# Mutating a nanobody against a Marinobacter thioesterase

Target, a thioesterase from Marinobacter: MTSYITTPIQTRMTDFDAYGHINNVSYVNFLEIARVQSFEEVLQVDLSRYTGLTAKTEISYLRPITRETAIAVNMGVNEIGNKSVNLALEVVDANDHSAVFAKAEIVQVTFDLKTGKPCPHTEEMRGQLEALKNGEADFTQAA

Starting nanobody (VHH), numbered sequentially along the chain: QVQLQESGGGLVQAGGSLRLSCAASGNTSGLYVMGWYRQAPGKEREFVAAISRRGSANYADSVKGRFTISRDNAKNTVYLQMNSLKPEDTAVYYCASGMLEYWGQGTQVTVSS

Here is the predicted structure of the unmutated complex.
Amino acid sequence: MTSYITTPIQTRMTDFDAYGHINNVSYVNFLEIARVQSFEEVLQVDLSRYTGLTAKTEISYLRPITRETAIAVNMGVNEIGNKSVNLALEVVDANDHSAVFAKAEIVQVTFDLKTGKPCPHTEEMRGQLEALKNGEADFTQAA
Amino acid sequence: QVQLQESGGGLVQAGGSLRLSCAASGNTSGLYVMGWYRQAPGKEREFVAAISRRGSANYADSVKGRFTISRDNAKNTVYLQMNSLKPEDTAVYYCASGMLEYWGQGTQVTVSS
């Protein structure tokens, strides 16, 4: 994954199983945190009007994560549909992004909270998704 | 799992005000969008207002200018200040989160003429 938004993850004691490894449900929570924070904070989507409905999540668990490891989630864009987007996510070592613990794909549908129905991406949202997909802007730069 | 509990409903005269509260408990770390919906008897549930974690707010046209949504992230609580109430605002008001995955039990607001 060459163009992505990075979200650091703070783990909690409840994220670990009896063997000291991150439990499978917590991976889903980490992916959701990264997805929603990326859209609101980096892609600047107004979530009070337009939010993402998860239609599909696929996760491949590659390596266990132990208590000693700082983790982050990288999120990029695979494909952009009219009302949907296929997101590529990786749960990685925060200090070595080549160390991948899990890979995921999430399909989300743009949802208009006012109408209660799916809708096309806004022009601003589509432009941001295309820029992320194509590596056309530095999304890690803060203002 | 998240639990949402509404409070602050009641009977009020037209032109009056009420403030609804919605306290969230449980695993609240993923509560990025919180909102209010309402349902009058015989009608479908309708959007009233939503607020993002960073404070961006949106309103149904029928309440814009009269209602204000706010949130206190430290308390995991969302508020709906309802001013200039009209009889047509009479409904059960529901707090909701995310993509409407979590709902409160509702609180009755009755506006008499």
């Amino acid at each position: 994954m060459t163009s992505y938004i990075t979200t650091p993850i703070q783990t909690r004691m409840t994220d670990f199983d009896a063997y000291g490894h991150i439990n499978n449900v917590s991976y889903v929570n980490f992916l959701e945190i990264a997805r929603v924070q990326s859209f609101e904070e980096v892609l600047q989507v107004d979530l009070s009007r337009y939010t993402g409905l998860t239609a599909k999540t696929e996760i491949s668990y590659l390596r266990p994560i132990t208590r000693e490891t700082a983790i982050a989630v990288n999120m990029g864009v695979n494909e952009i549909g009219n009302k949907s987007v296929n997101l590529a996510l990786e749960v990685v070592d925060a200090n070595d992004h080549s160390a991948v613990f899990a890979k995921a794909e999430i399909v989300q549908v743009t949802f208009d909270l006012k109408t209660g129905k799916p809708c096309p991406h806004t022009e601003e949202m589509r432009g941001q998704l295309e820029a992320l997909k194509n590596g056309e802007a530095d999304f890690t730069q803060a203002a | 799992q998240v639990q949402l509990q509404e409070s602050g409903g009641g009977l009020v005269q037209a032109g009056g005000s009420l403030r609804l509260s919605c306290a969230a408990s449980g695993n609240t770390s993923g509560l990025y969008v919180m909102g209010w919906y309402r349902q009058a008897p015989g009608k479908e549930r309708e959007f009233v207002a939503a607020i993002s974690r960073r404070g961006s707010a949106n309103y149904a046209d029928s309440v814009k200018g009269r209602f204000t949504i706010s949130r206190d992230n430290a308390k995991n609580t969302v508020y709906l200040q309802m001013n200039s109430l009209k009889p047509e605002d009479t409904a059960v008001y529901y707090c909701a989160s995310g993509m409407l995955e979590y709902w409160g039990q509702g609180t009755q607001v009755t506006v008499s003429s």

All structures and mutation effects described here come from computational prediction, not measurement.

## Candidate 1: R54S/S56D

Predicted affinity for the target after R54S/S56D: reduced. In CDR2, Arg54 packs against target Glu40 and hydrogen-bonds to its backbone, whereas serine keeps only a hydrogen bond. Asp56 replaces serine's hydrogen bond to target Asp46 with a close approach of two negative charges. Repulsion is a plausible cost, though the mutations are not separated. The starting design remains the running best.

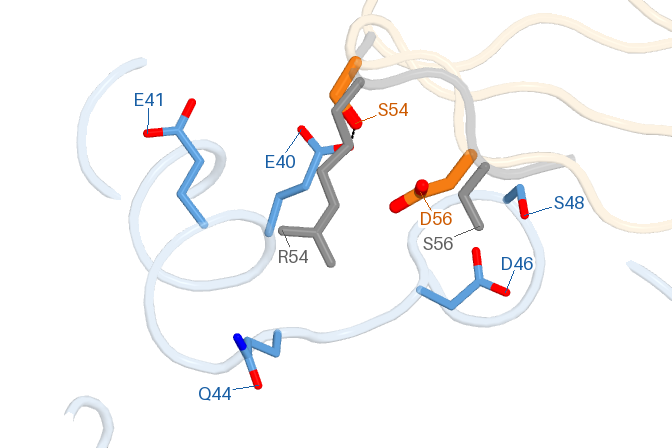
R54S/S56D near target Glu40 and Asp46, with old side chains gray, new ones orange and target residues blue. Dashes in these pictures mark polar contacts in a single prediction; the text follows the consensus of the predictions, so the two can differ.

## Candidate 2: S52L/N58T

With S52L/N58T, the binder may well bind the target far less avidly, according to the prediction. In CDR2, Ser52 hydrogen-bonds to target Glu40, which a leucine side chain cannot do, and Asn58 rests against target Ser48 and Arg49. The variant has no reliable modelled placement, so its contacts cannot show which mutation is responsible.

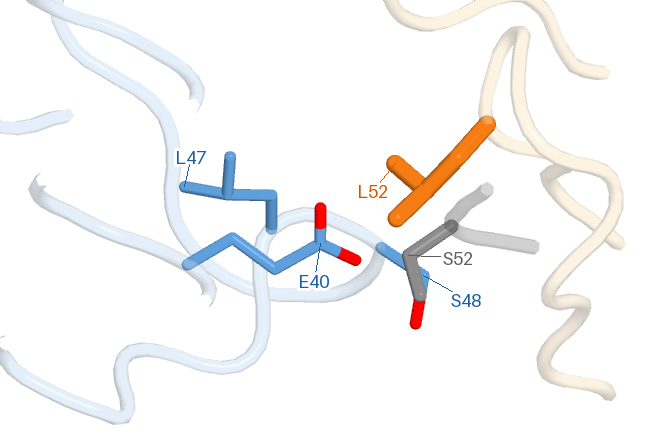
S52L beside target Glu40, Leu47 and Ser48.

## Candidate 3: R53Y

In terms of predicted binding, R53Y presumably leaves the binder on par with the running best. Arginine and tyrosine at this CDR2 position both merely graze target Glu40, which may explain why removing the positive charge matters little. Arg53 stays.

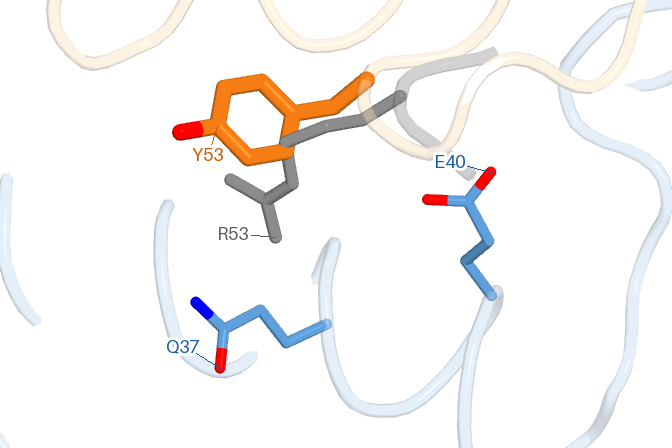
R53Y near target Gln37 and Glu40.

## Candidate 4: S29I/M99Q

With S29I/M99Q, the modelled association with the target seems to improve. In CDR1, Ser29 hardly reaches target Arg12, while the larger, nonpolar isoleucine packs against both Arg12 and Ile33 of the target. In CDR3, Gln99 keeps methionine's contact with target Leu53 and adds a hydrogen bond to the backbone of target Gly52. Either could help, and both carry forward into the new running best.

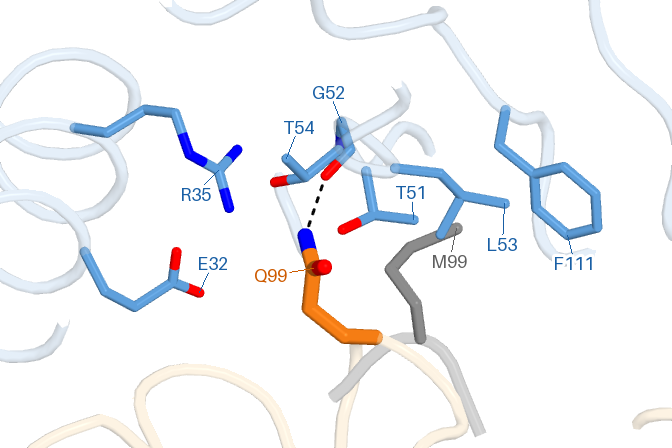
M99Q near target Gly52, Leu53 and Phe111.

## Candidate 5: Q99A

Computed affinity for the target after Q99A: improved. Alanine gives up the hydrogen bond to target Gly52 but packs against target Phe111 as well as Leu53. Framework Tyr37 gains a hydrogen bond to the backbone of target Leu113. Meanwhile, binder Ile29 leaves target Arg12, and binder Asp61 loses its salt bridge with target Lys114.

A small side chain may let CDR3 settle better against this hydrophobic strand surface, outweighing those losses. Ala99 joins the running best.

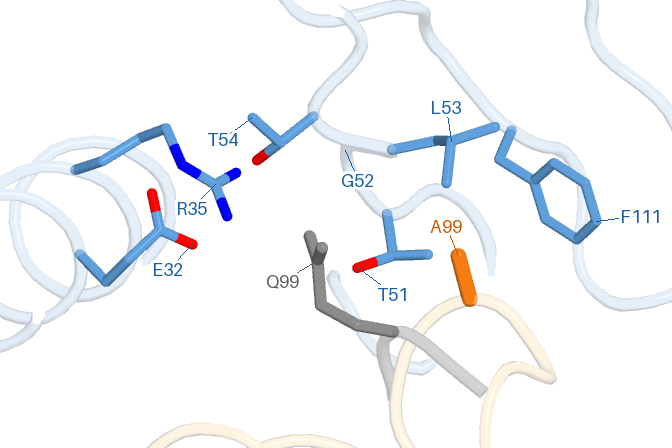
Q99A near target Gly52, Leu53 and Phe111.

## Candidate 6: G30R/L31A/A57T

With G30R/L31A/A57T, the binder is predicted to bind the target more avidly. In CDR1, Gly30 has no lasting contact, but arginine forms a salt bridge with Glu32 on a target helix. Neither leucine nor alanine at binder position 31 engages the target steadily. In CDR2, Ala57 only brushes target Ser48, whereas Thr57 hydrogen-bonds to it through its own backbone.

Binder Tyr32 also gains a hydrogen bond to the backbone of target Gly52, and binder Glu101 now packs against target Leu53. The salt bridge is an appealing explanation, but no mutation is isolated. All three enter the running best.

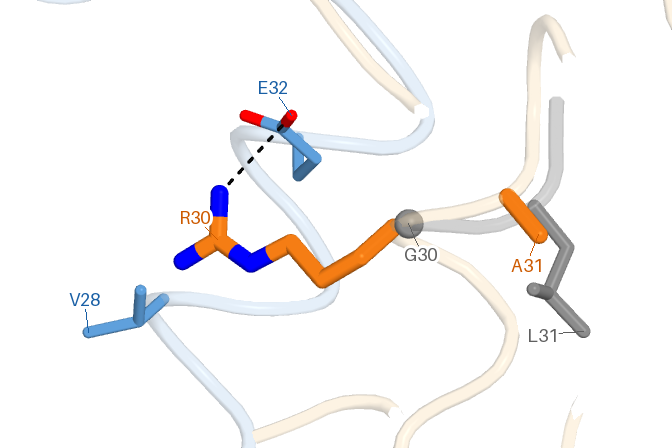
G30R/L31A near target Val28 and Glu32.

## Candidate 7: R30K/A99W

For binding the target, R30K/A99W is expected to make the binder inferior to the running best. Lys30 keeps the positive charge but not the salt bridge with target Glu32, perhaps because it lacks arginine's reach and forked tip. Trp99 contacts target Leu53 and bonds to the target Gly52 backbone, but loses target Phe111.

Binder Tyr32 switches its hydrogen bond from target Gly52 to Glu40. Binder Asn58 loses its bond to target Lys114, and binder Leu100 leaves target Leu113. The bulky ring may be displacing its neighbours.

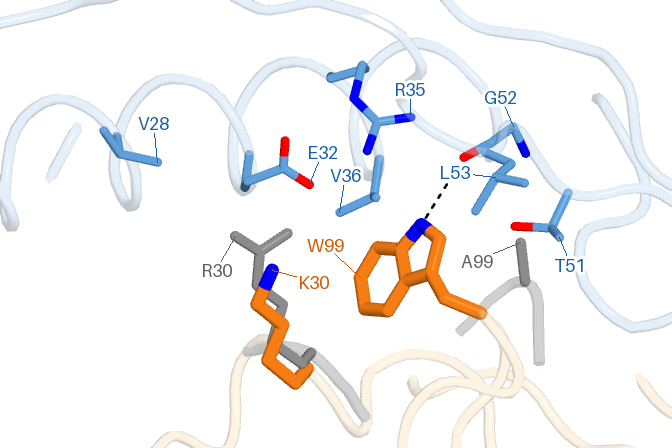
R30K/A99W near target Glu32, Gly52 and Leu53.

## Candidate 8: A50D/R54Y/N58Q

With A50D/R54Y/N58Q, the predicted association seems to deteriorate sharply, and the model finds no dependable binding position. In the running best, CDR2's Ala50 sits against target Ser48, Arg54 forms a salt bridge with target Glu41, and Asn58 hydrogen-bonds to target Lys114. Putting a charge at the alanine contact, removing arginine's charge or lengthening the amide could each disturb this fit.

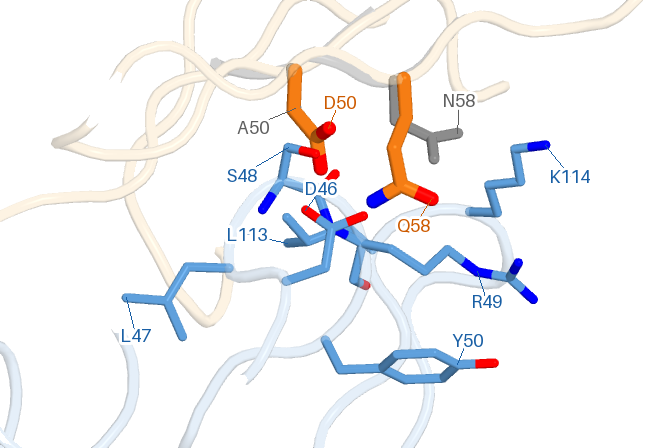
A50D/N58Q laid onto the earlier design's pose, near target Ser48, Arg49 and Lys114.

## Candidate 9: I29F/S52G

Predicted affinity for the target after I29F/S52G: greatly reduced. Binder Ile29 packs against target Glu32 and Ile33, while phenylalanine contacts target Ile33 and Val36. Glycine at binder position 52 lacks the hydroxyl that bonds to target Glu40 and scarcely meets target Ser48.

Binder Arg53 gains salt bridges with target Glu40 and Glu41, and binder Ser56 bonds to target Asp46. These apparently cannot offset the losses, which include the hydrogen bonds from binder Tyr32 and Asn58.

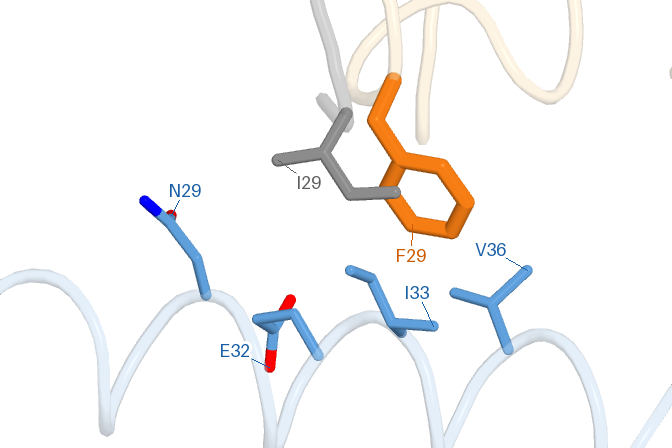
I29F near target Glu32, Ile33 and Val36.

## Candidate 10: I51L/Y59G/L100F

With I51L/Y59G/L100F, the modelled binder may well bind far less avidly, and its placement becomes uncertain. In CDR2, Ile51 only skims target Ser48, while Tyr59 bonds through its backbone to target Lys114. Glycine keeps those backbone atoms but could loosen the segment. In CDR3, Leu100 fits against target Phe111 and Leu113, where an aromatic ring might be too large. The cause is unresolved.

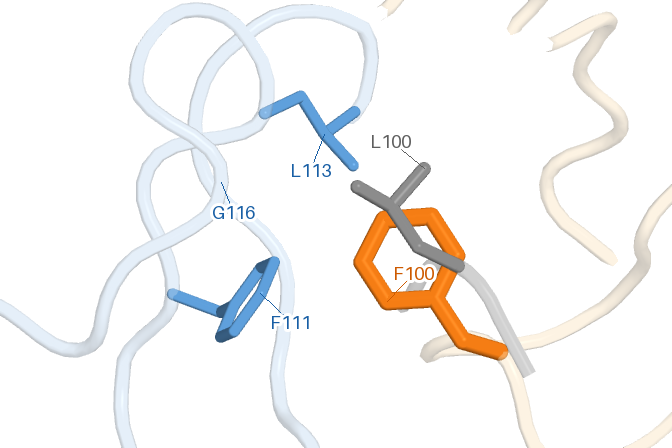
L100F near target Phe111, Leu113 and Gly116.

## Candidate 11: R54K/N58L/L100M

In terms of computed binding, R54K/N58L/L100M presumably puts the binder behind the running best. Lys54 still packs against target Glu40 and Glu41 but loses the salt bridge. Leu58 keeps contact with target Ser48 and Arg49, yet can only pack against target Lys114, where asparagine forms a hydrogen bond. Met100 retains target Phe111 and loses target Leu113.

Binder Asp61 regains its salt bridge with target Lys114, but hydrogen bonds from binder Tyr32, Thr57 and Tyr59 disappear. Several small losses may add up.

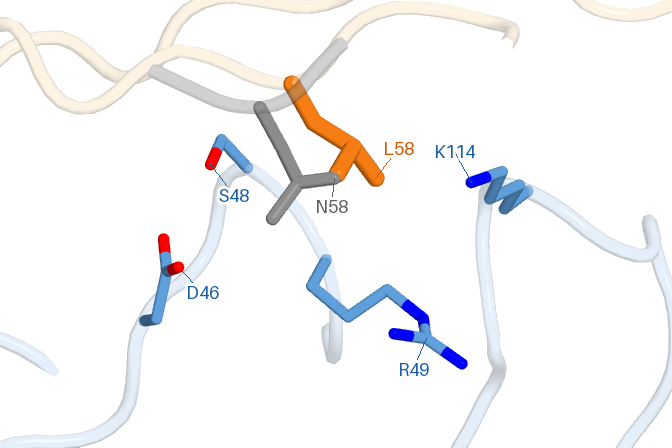
N58L near target Ser48, Arg49 and Lys114.

## Candidate 12: R30G/A99M

With R30G/A99M, the modelled association seems to weaken greatly. Both positions revert to their starting residues, and the binder shifts on the target. Gly30 cannot pair with target Glu32, and binder Glu101 now lies near that like charge. Met99 contacts target Arg35, Val36 and Gly52 instead of Leu53 and Phe111.

Binder Tyr32, Tyr37 and Thr57 lose hydrogen bonds, while binder Arg53 and Asp61 gain salt bridges. The result suggests that Arg30, Ala99 or both help hold the binder in position.

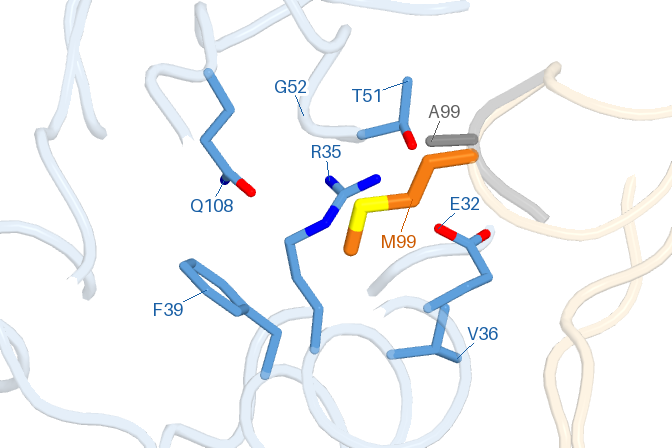
A99M near target Arg35, Val36 and Gly52, with the old binder laid onto the new pose.

## Candidate 13: N58F

Expected affinity for the target after N58F: greatly reduced. Asn58 packs against target Ser48 and Arg49 and hydrogen-bonds to target Lys114. With phenylalanine, no trustworthy complex emerges. This single mutation suggests that the polar loop site accommodates a compact amide much better than a large nonpolar ring.

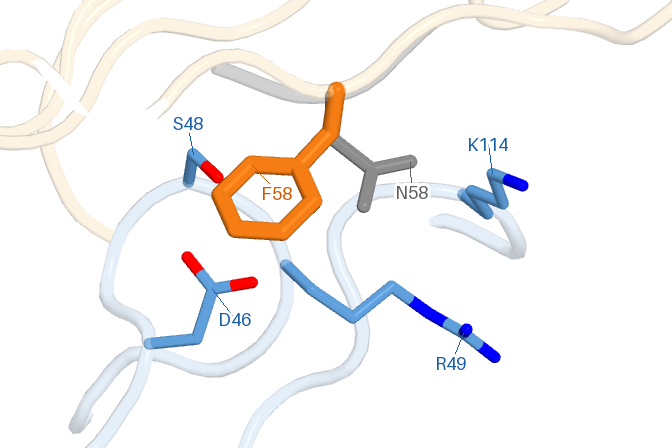
N58F laid onto the earlier design's pose, near target Ser48, Arg49 and Lys114.

## Candidate 14: I29Y/R54G/E101Q

With I29Y/R54G/E101Q, the binder is predicted to bind much as before. Tyr29 keeps contact with target Ile33, trades target Glu32 for Asn29 and Arg12, and hydrogen-bonds to the latter. Gly54 loses the salt bridge with target Glu41 but bonds to target Glu40 through its own backbone. In CDR3, Gln101 packs against target Leu53 as glutamate does.

Binder Tyr32 exchanges its bond to target Gly52 for one to Glu40. Gains and losses may cancel, so Arg54 appears replaceable in this combination. The running best is unchanged.

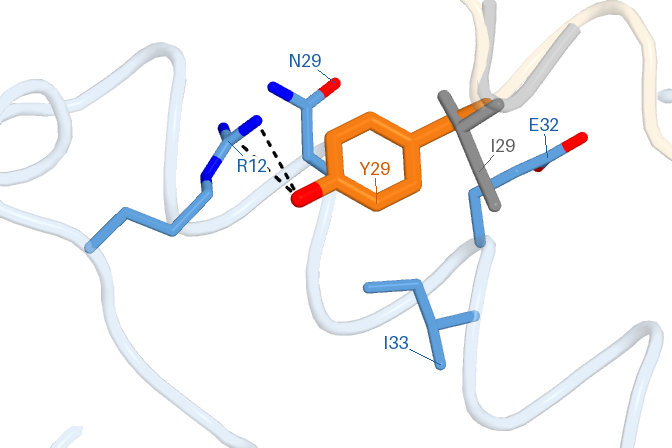
I29Y near target Arg12, Asn29 and Ile33.

## Candidate 15: R30H/S52L

In predicted binding, R30H/S52L presumably makes the binder far inferior to the running best. His30, shorter and mostly uncharged, does not sustain arginine's contact with target Glu32. Leu52 packs against target Glu40, Leu47 and Ser48 but cannot replace serine's hydrogen bond. Binder Tyr32 and Thr57 also lose hydrogen bonds, and Ala99 leaves target Phe111. The added packing appears a poor exchange for these contacts.

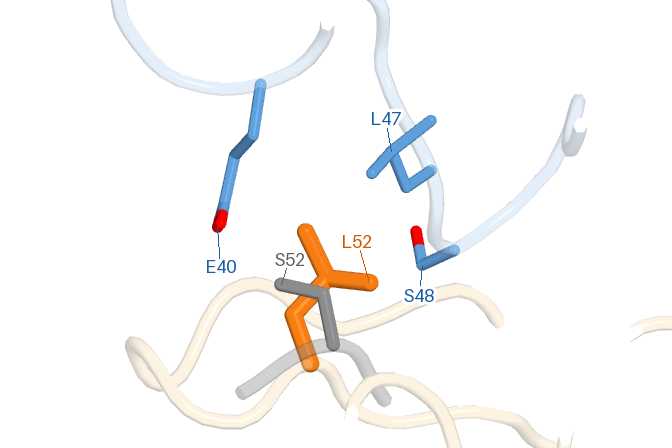
S52L beside target Glu40, Leu47 and Ser48.

## Candidate 16: Y32P/S52N

With Y32P/S52N, the computed association seems to deteriorate markedly. In CDR1, Pro32 still contacts target Val36 but loses tyrosine's hydrogen bond to target Gly52. Binder Arg30 also loses its salt bridge, possibly because proline reshapes the loop. Asn52 preserves the bond to target Glu40 and adds contact with target Leu47, while binder Ser56 bonds to target Asp46. The visible losses lie in CDR1, though asparagine's extra size could contribute.

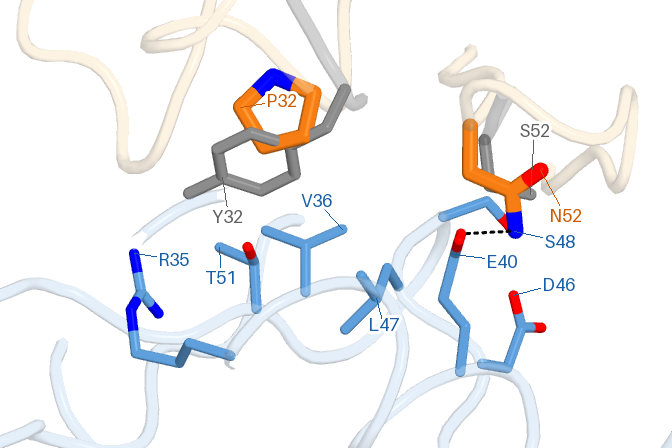
Y32P/S52N near target Val36, Glu40 and Leu47.

## Candidate 17: A99H

Modelled affinity for the target after A99H: greatly reduced. Histidine contacts target Val36 and bonds to the target Gly52 backbone, abandoning alanine's packing against target Leu53 and Phe111. Binder Tyr32 loses its own bond to that glycine, and binder Glu101 leaves target Leu53. As with Gln99 and Trp99, bonding to the glycine from this position seems less valuable than the fit alanine allows.

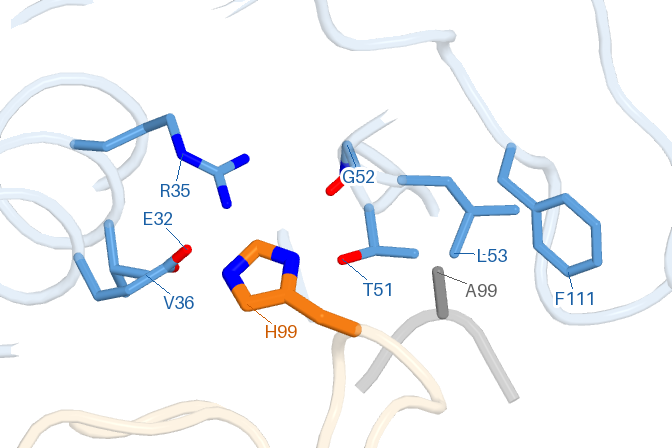
A99H near target Val36, Gly52, Leu53 and Phe111.

## What the predictions favor

The best design overall is candidate 6, which carries S29I/G30R/L31A/A57T/M99A. It has a confidently modelled interface and is predicted to bind far better than the starting design.

Final sequence: QVQLQESGGGLVQAGGSLRLSCAASGNTIRAYVMGWYRQAPGKEREFVAAISRRGSTNYADSVKGRFTISRDNAKNTVYLQMNSLKPEDTAVYYCASGALEYWGQGTQVTVSS

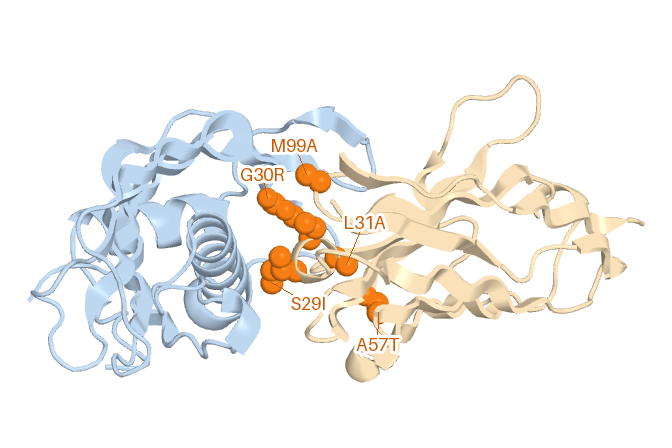
The final complex, with the target pale blue, the binder pale orange and side chains that differ from the start as orange spheres.

Against target Leu53, Phe111 and Leu113, the predictions favor a small residue at binder position 99, with Leu100 beside it. Single mutations support alanine over both glutamine and histidine.

Along the target's helical surface, they favor Arg30 paired with target Glu32, a sizeable residue such as Ile29 against target Ile33, and Tyr32 against target Val36. Ser52 supplies a small hydrogen-bond donor for target Glu40. Every candidate replacing binder Arg30 or Ser52 fares worse, although always alongside other mutations. Binder position 53 tolerates tyrosine, and positions 54 and 101 tolerate change in one combination.

At the target loops bearing Ser48 and Lys114, the predictions favor a compact, polar Asn58, flanked by backbone hydrogen bonds from binder Thr57 and Tyr59.

The clearest things to avoid are bulk at binder position 99 and phenylalanine at 58. Combined mutations also caution against proline at binder position 32 and an acidic side chain facing target Asp46.